# A nanobody against a cupin domain

Our target is a cupin type-2 domain-containing protein from Actinomycetes, and our binder is a 125-residue nanobody. Every structure and outcome here comes from computation, and none has been measured.

Target sequence: MVRWEQYGLGATMPFQAMWYSVPPGDESPIDQHPELELSIVVAGTAHVLAGGTEIEVPHGNAFLLDSSEAHVVQNRSADEVLTVFSAYWYPEAAAAAAGALAQQAAGPALTVTAGHD

Starting nanobody: DVQLVESGGGLVQPGGSLRLSCAASGRTFSLYAMGWFRQAPGKEREFVVAIGSGGTLFDAVSLEGRFTISRDNAKNTVYLQINSLRPEDTAVYYCASDSEPSRSIRDPDSDDYYWGQGTLVTVSS

In silico complex, binder last:
């Protein structure tokens, strides 16, 4: 296992991360950012409103937010704090990695169609 | 005019604690997210903690929960409690507020925030 401190990864982390907590009966600010976000519900139950849809995410589960997807996270509990761990990163890093992989797979004479349903 | 004025900075010993204040004026800040940022010498400004208008709390994972934000809407003031101070916490600490209500605050370089002038915290023996 690699720790932040052992390799100085705190100064060069491949992603940013934050904790947030939503008081009972409250909601997060409206948020929208270019980073992709993976969020894990550590305590409570999140009601995530994004793109005109709503999902319920109980503790121990996760949700993913696409780049620039406007979202609000609600805590509909009367008495339990909602606690979330969020990691977020720019899609350009992921896209660059995917592009390099596609170039290797295609070779000099082959075109690869990258579509799947 | 909207103004944010930080205070409470100073020289502290490692392992100590410090409480910073940000007095806001020029409007009622209860509808706006408030945040704390810091800039260490030779580094870019970075996010520390924030509080939404509804009380949602945000804090950077890398700071290990040593930083706590709170607000007193009656006094139009936000606070930053810093515990277990380390030499690497030496920085100018900035208070910020979004110009738009009900938006999150996390971008250390935003032109859309009101920024205070900062208060210096120095951690050394």
């Amino acid at each position: 296992m690699v720790r932040w401190e052992q390799y100085g990864l705190g100064a060069t982390m491949p992603f940013q991360a934050m904790w947030y907590s939503v008081p009972p009966g409250d909601e997060s600010p409206i948020d929208q950012h270019p980073e992709l976000e993976l969020s894990i519900v550590v305590a409570g139950t999140a009601h995530v409103l994004a793109g005109g849809t709503e999902i319920e995410v109980p503790h121990g589960n996760a949700f993913l937010l696409d780049s620039s997807e406007a979202h609000v996270v609600q805590n509909r509990s009367a008495d339990e704090v909602l606690t979330v761990f969020s990691a977020y990163w720019y899609p350009e890093a992921a896209a660059a990695a995917a592009g390099a992989l596609a170039q290797q797979a295609a070779g000099p004479a082959l075109t690869v169609t990258a579509g799947h349903d | 005019d909207v103004q944010l004025v930080e205070s409470g900075g100073g020289l502290v010993q490692p392992g100590g604690s410090l409480r910073l204040s940000c007095a806001a004026s020029g409007r009622t800040f209860s509808l706006y997210a408030m945040g704390w940022f810091r800039q260490a010498p030779g580094k870019e400004r970075e996010f520390v903690v924030a509080i939404g208008s509804g009380g949602t709390l945000f804090d950077a994972v890398s700071l290990e929960g040593r930083f706590t934000i709170s607000r007193d809407n009656a006094k139009n003031t936000v606070y930053l409690q810093i515990n277990s101070l380390r030499p690497e916490d030496t920085a100018v600490y900035y208070c910020a507020s979004d110009s738009e209500p009900s938006r999150s605050i996390r971008d250390p370089d935003s032109d859309d925030y009101y920024w205070g002038q900062g208060t210096l915290v120095t951690v050394s023996s």

Numbering runs sequentially along each chain, without an antibody numbering scheme.

The starting design lies along a target strand, with binder L57, D59 and V61 making backbone hydrogen bonds to target S21, W19 and A17. Binder F47, F58 and V61 gather around target M18, while binder T56 rests against target Y20, S28 and P29. In CDR3, binder S102 and S104 bond to the backbone of target I30, and binder R106 forms a salt bridge with target D31.

Each candidate carries mutations in the binder and is compared with the reference, the best design so far.

## The target's I30 loop and its surroundings

Problem: Would S102N be a stronger or a weaker candidate for binding the target?

Solution: Much stronger, the prediction says, and it becomes the reference. This CDR3 position keeps its backbone bond to target I30, and binder S104 gains a further hydrogen bond to that residue's backbone. Asparagine adds no contact itself, so it may help by shaping the loop.

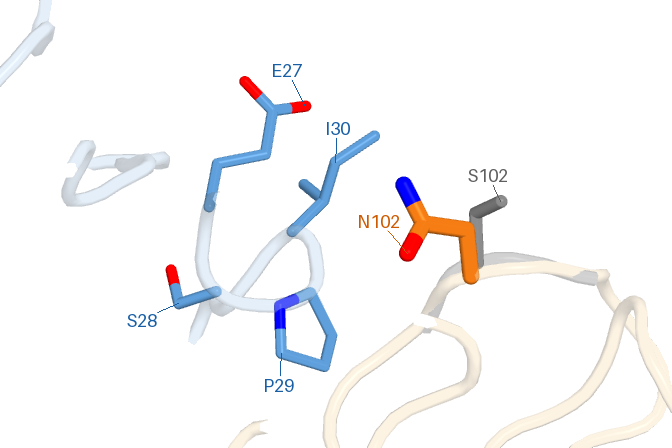
S102N near target P29 and I30, with the old side chain gray, the new one orange and target residues blue. In every panel, a dashed line is a polar contact in that particular model; the text counts only contacts that most of the models share.

Problem: R103K would impair recognition of the target. True?

Solution: Not true; predicted recognition stays steady, and the reference stands. The CDR3 arginine leans on target I30, whereas lysine only grazes P29 and I30. Both are long and positively charged, which may make them interchangeable here.

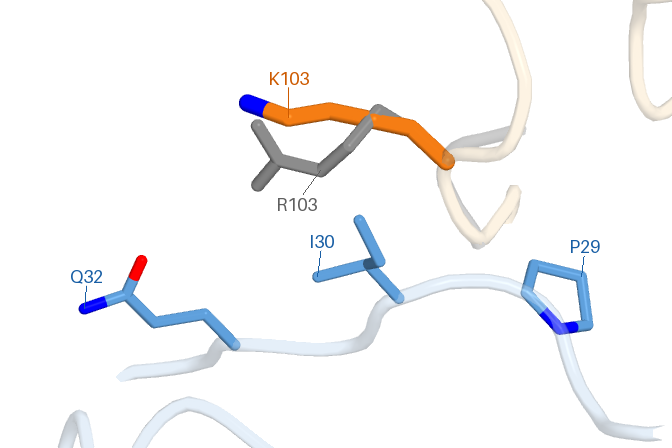
R103K beside target P29, I30 and Q32.

Problem: Would T56S, in CDR2, make the binder better?

Solution: Probably, yes, by the calculation, and we carry it forward. Threonine touches target Y20, S28 and P29 and bonds to the backbone of E27. Serine trades these for contact with target V22, and binder S104 loses its extra bond to I30. Lost contacts hardly explain a gain, but shedding a methyl group may ease a tight fit.

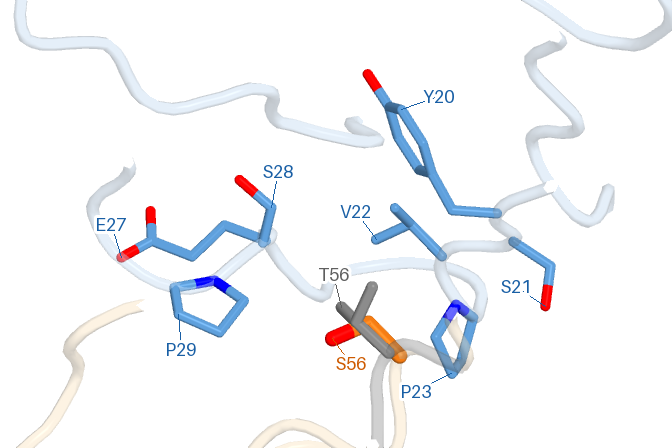
T56S among target Y20, V22, E27, S28 and P29.

Problem: With S56 in place, is R103K a stronger or a weaker candidate?

Solution: Neither; it is predicted to be equivalent, and we keep arginine. This time lysine rests against target I30 just as arginine does, presumably because either side chain offers a hydrocarbon stem.

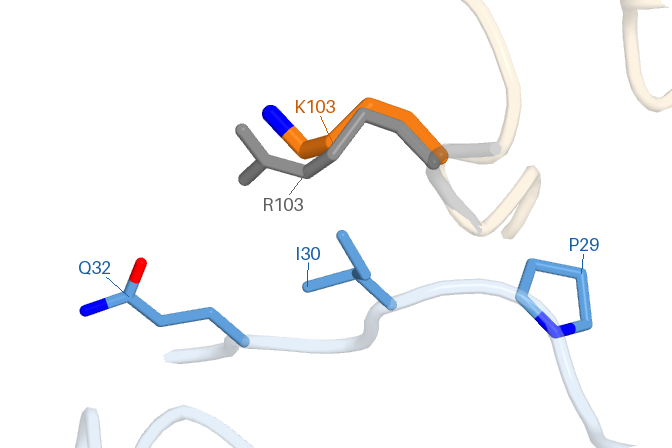
R103K with target P29, I30 and Q32.

Problem: S104A, in CDR3, would impair recognition. True?

Solution: Not true; modelled recognition holds level, and the reference is unchanged. Alanine loses serine's hydrogen bond to target D31 but still touches it and keeps the backbone bond to I30. Binder R106 loses a hydrogen bond to target H33, while binder E64 no longer lies near the like-charged target E5. The hydroxyl seems dispensable.

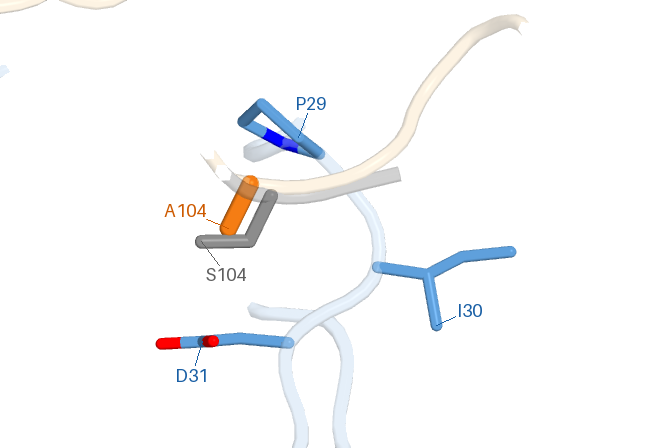
S104A beside target P29, I30 and D31.

## The CDR2 strand and its flanks

Problem: Would G52H+S56A+L57G make the binder better?

Solution: Probably not; it looks far worse in the model, and we discard it. In the reference, G52 skims target P29, S56 touches V22 and L57 pairs with S21. The candidate cannot be placed reliably on the target. Added bulk at 52 or a looser backbone at 57 could be responsible, but we cannot separate the mutations.

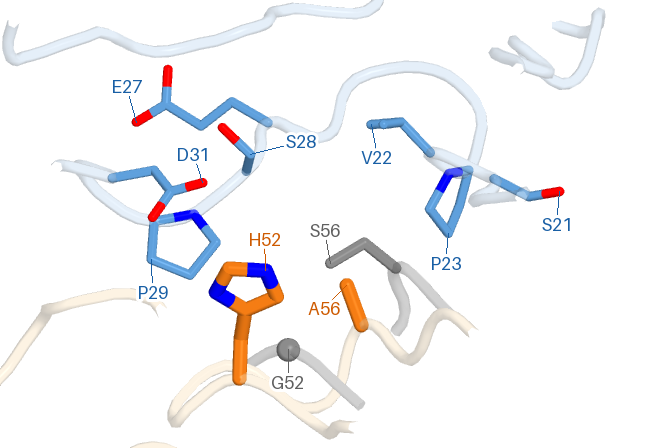
S56A and G52H near target S21, V22, S28 and P29.

Problem: Would L57I be a stronger or a weaker candidate?

Solution: Weaker, the calculation suggests, so leucine stays. The backbone bond to target S21 survives, and the potentially repulsive approach of binder E64 to target E5 disappears. The contacts therefore do not explain the decline. Isoleucine branches closer to the backbone, which may suit this stretch less well.

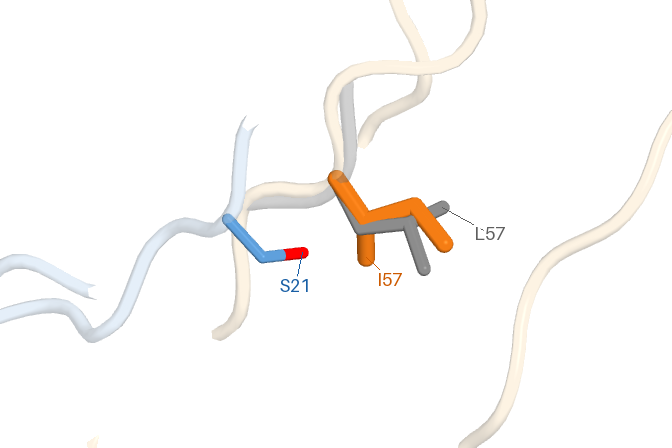
L57I opposite target S21.

Problem: L57A would impair recognition. True?

Solution: True; predicted recognition falls sharply, and the reference stays. Alanine could in principle make the same backbone bond to target S21, yet no dependable complex emerges. Perhaps leucine's side chain helps hold CDR2 in shape for pairing.

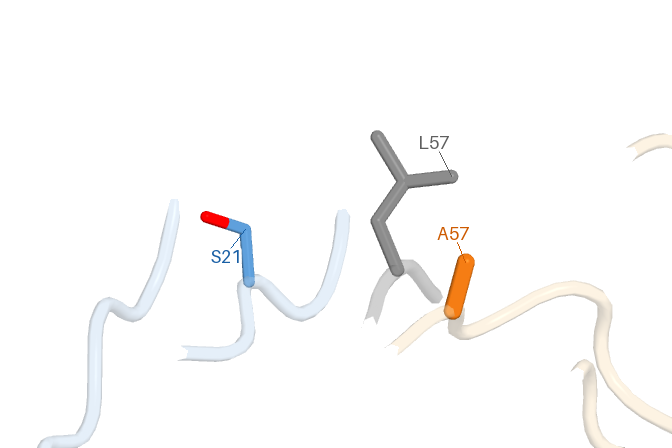
L57A next to target S21.

Problem: Would S56L+F58Y+S104D make the binder better?

Solution: Probably not; the prediction is far worse, and we set it aside. Its placement is too uncertain to read contacts from. Leucine adds bulk by target V22, tyrosine adds a hydroxyl to the ring lying against target M18, Y20 and P29, and aspartate brings negative charge toward target D31. Any of these might hurt.

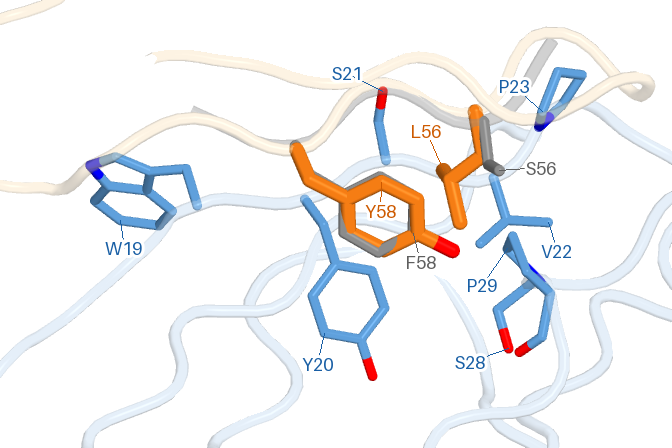
F58Y and S56L, laid onto the earlier design's pose, near target Y20, V22 and P29.

Problem: Would F58L+S104T+R106L be a stronger or a weaker candidate?

Solution: Far weaker, by prediction, and it is dropped. The model finds no convincing arrangement. The mutations remove the ring against target M18, Y20 and P29, add a branch beside D31, and take away the positive charge that pairs with D31. This candidate alone cannot apportion the blame.

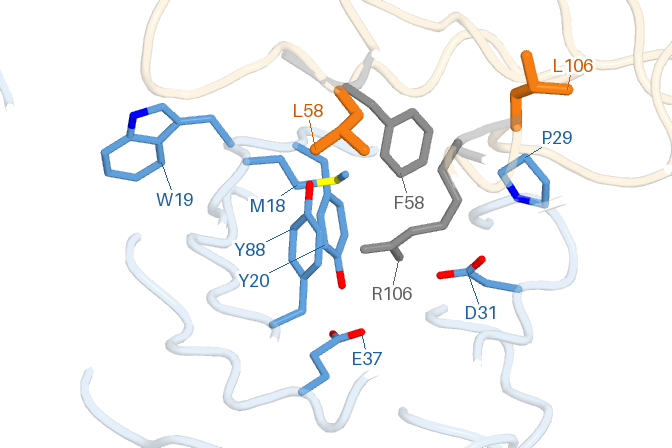
F58L and R106L, laid onto the earlier design's pose, near target M18, Y20, P29 and D31.

Problem: L57P would impair recognition. True?

Solution: True; computed recognition is badly impaired, and we keep leucine. No trustworthy binding geometry remains. Proline lacks a backbone NH and constrains the chain, both likely handicaps for a residue that pairs with target S21 through its backbone.

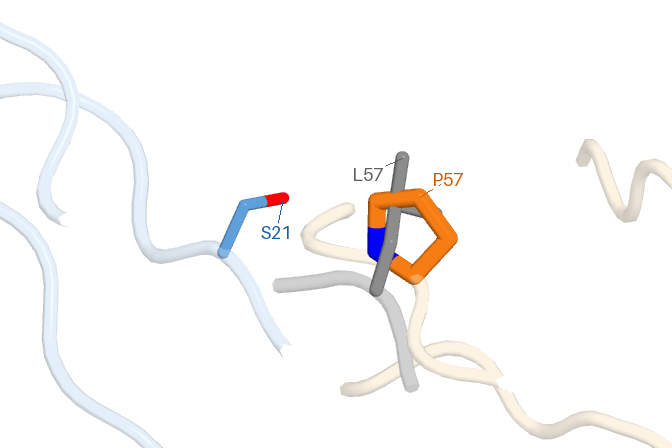
L57P, laid onto the earlier design's pose, beside target S21.

Problem: Would F58L on its own make the binder better?

Solution: Probably not; it is modelled as worse, so phenylalanine stays. Leucine still meets target M18 and Y20 but no longer reaches P29. Binder S56 picks up contact with Y20, while binder R106 loses its hydrogen bond to H33. The broad ring seems to span this nonpolar patch better.

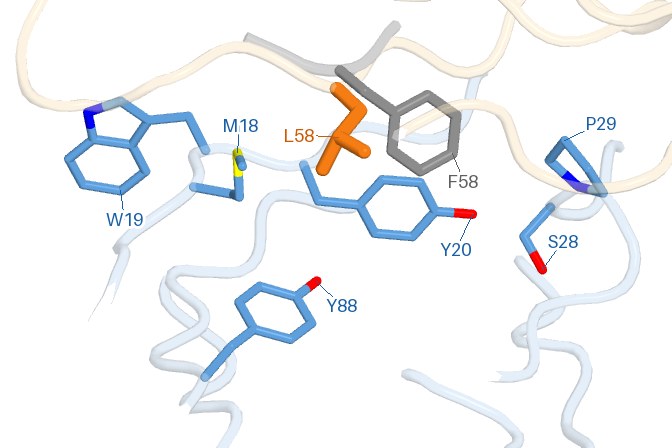
F58L among target M18, Y20 and P29.

Problem: Would G54R+S56R+D59L be a stronger or a weaker candidate?

Solution: Much weaker, according to the model, and the reference holds. In the reference, G54 brushes target P23 and D26, S56 touches V22, and D59 bonds to the backbone of W19. The candidate has no credible docked position. The arginines may crowd the CDR2 turn despite the acidic target residues nearby, though losing D59 could also matter.

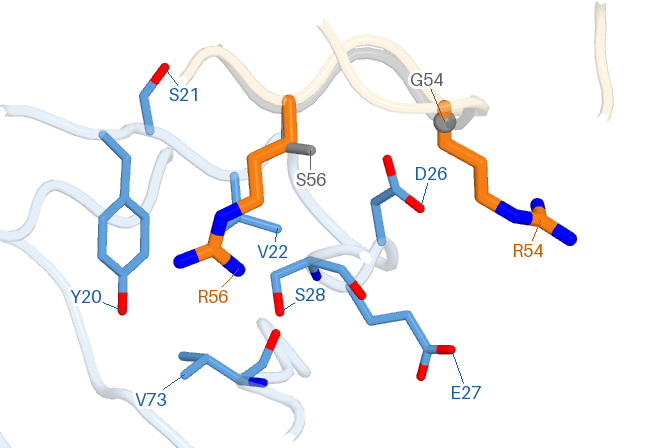
S56R and G54R, laid onto the earlier design's pose, near target V22, D26 and E27.

## CDR3 and the CDR2 turn

Problem: R106L on its own would impair recognition. True?

Solution: True; the predicted loss is large, and arginine stays. It forms a salt bridge with target D31 and both touches and hydrogen-bonds to H33. Leucine can supply neither charge nor side-chain hydrogen bonds, which probably explains why the model cannot settle on a complex. This mutation could by itself account for the result of F58L+S104T+R106L.

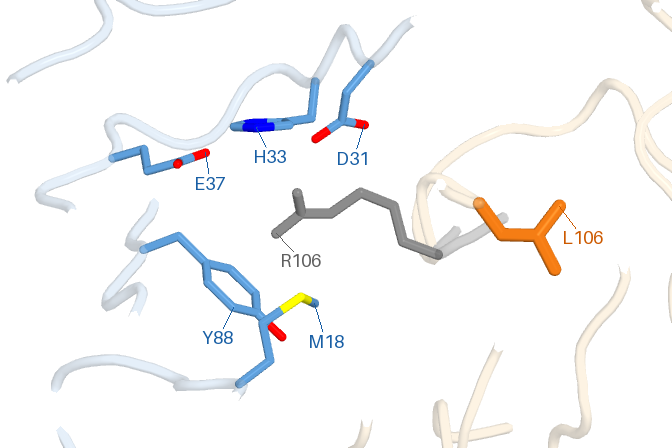
R106L, laid onto the earlier design's pose, near target D31, H33 and E37.

Problem: Would S104A+I105V+D109N, all in CDR3, make the binder better?

Solution: Probably, yes; predicted binding improves, and this becomes the reference. A104 gives up the hydrogen bond to target D31 while still touching it and bonding to the backbone of I30. Positions 105 and 109 make no consistent target contact before or after. Since S104A alone is neutral, the gain may involve loop shape or the removal of negative charge near an acidic surface, but no single mutation can be credited.

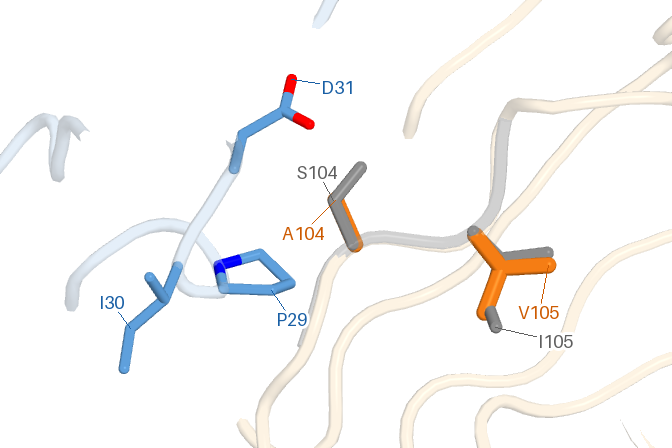
S104A and I105V near target P29, I30 and D31.

Problem: Would S56N be a stronger or a weaker candidate?

Solution: Far weaker, the model indicates, so serine stays. Serine sits against target V22, whereas the asparagine candidate cannot be positioned with any certainty. Threonine also fares worse than serine, so space here appears limited even for polar side chains.

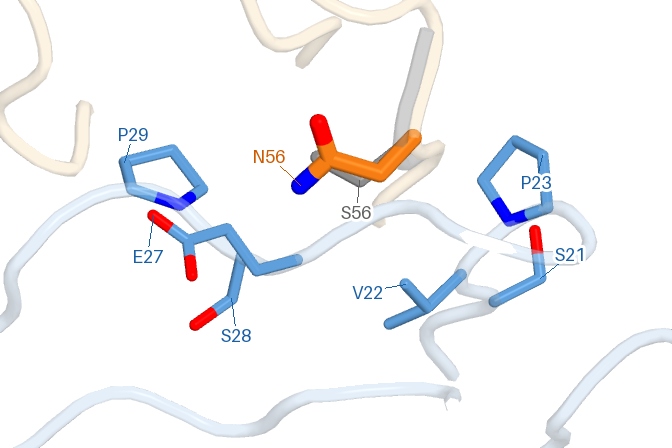
S56N among target V22, P23, E27 and S28.

Problem: R106V would impair recognition. True?

Solution: True; recognition is expected to suffer severely, and we retain arginine. In the current reference it forms salt bridges with target D31 and E37, hydrogen-bonds to H33, and lies against H33 and Y88. Valine, like leucine, yields no reliable complex, suggesting that this acidic site needs reach and positive charge.

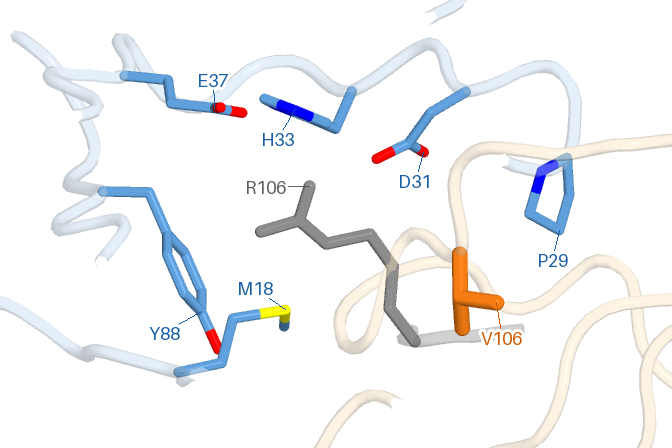
R106V, laid onto the earlier design's pose, near target D31, H33, E37 and Y88.

Problem: Would G54D make the binder better?

Solution: Probably not; it looks worse in the prediction, and glycine stays. Glycine passes lightly by target P23 and D26, whereas aspartate presses against D26 and brings like charges together. Repulsion probably outweighs the added contact, and the turn may also miss glycine's flexibility.

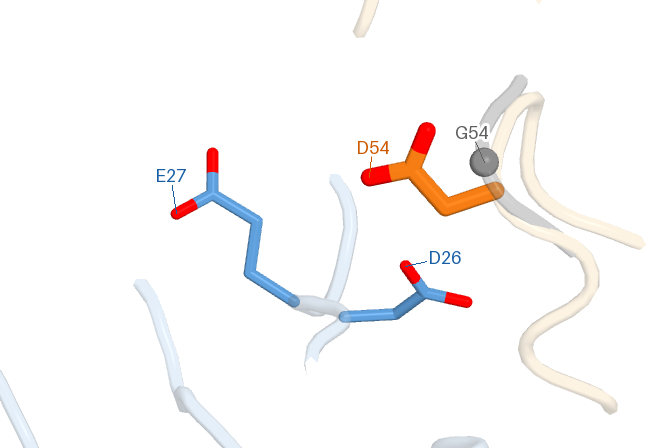
G54D beside target D26 and E27.

## The whole interface

The best design carries T56S+S102N+S104A+I105V+D109N. It is predicted to bind far better than the start, and its interface is modelled with confidence.

Final nanobody: DVQLVESGGGLVQPGGSLRLSCAASGRTFSLYAMGWFRQAPGKEREFVVAIGSGGSLFDAVSLEGRFTISRDNAKNTVYLQINSLRPEDTAVYYCASDSEPNRAVRDPNSDDYYWGQGTLVTVSS

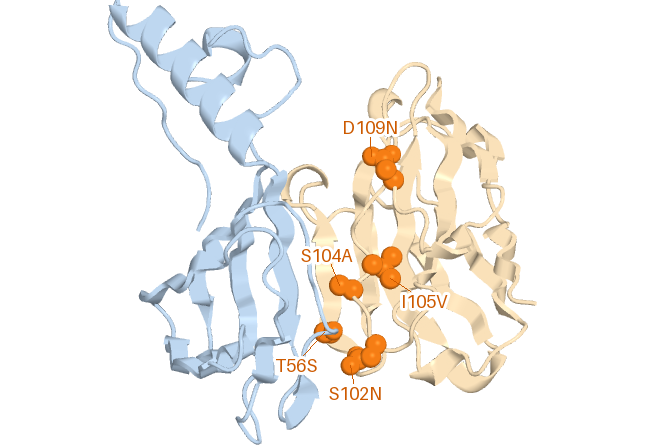
The final complex, with the target pale blue, the binder pale orange and side chains that differ from the start shown as orange spheres.

What does this target want? The predictions favor backbone pairing of binder positions 57, 59 and 61 with target S21, W19 and A17. Leucine is preferred at 57, even though its contact is through the backbone. Phenylalanine at 58 covers target M18, Y20 and P29. Binder F47 and V61 complete the nonpolar cluster around M18, although neither is varied here. In the CDR2 turn, small residues do best: glycine at 54 and serine at 56.

In CDR3, the predictions favor arginine at 106, facing target D31, E37, H33 and Y88, and asparagine over serine at 102. Positions 102 and 104 hold target I30 through backbone bonds. Either serine or alanine serves at 104, and either arginine or lysine at 103. V105 and N109 are supported only together with A104.

The predictions argue against negative charge beside target D26, extra bulk at binder position 56, isoleucine, alanine or proline at 57, leucine in place of the ring at 58, and nonpolar replacements for R106.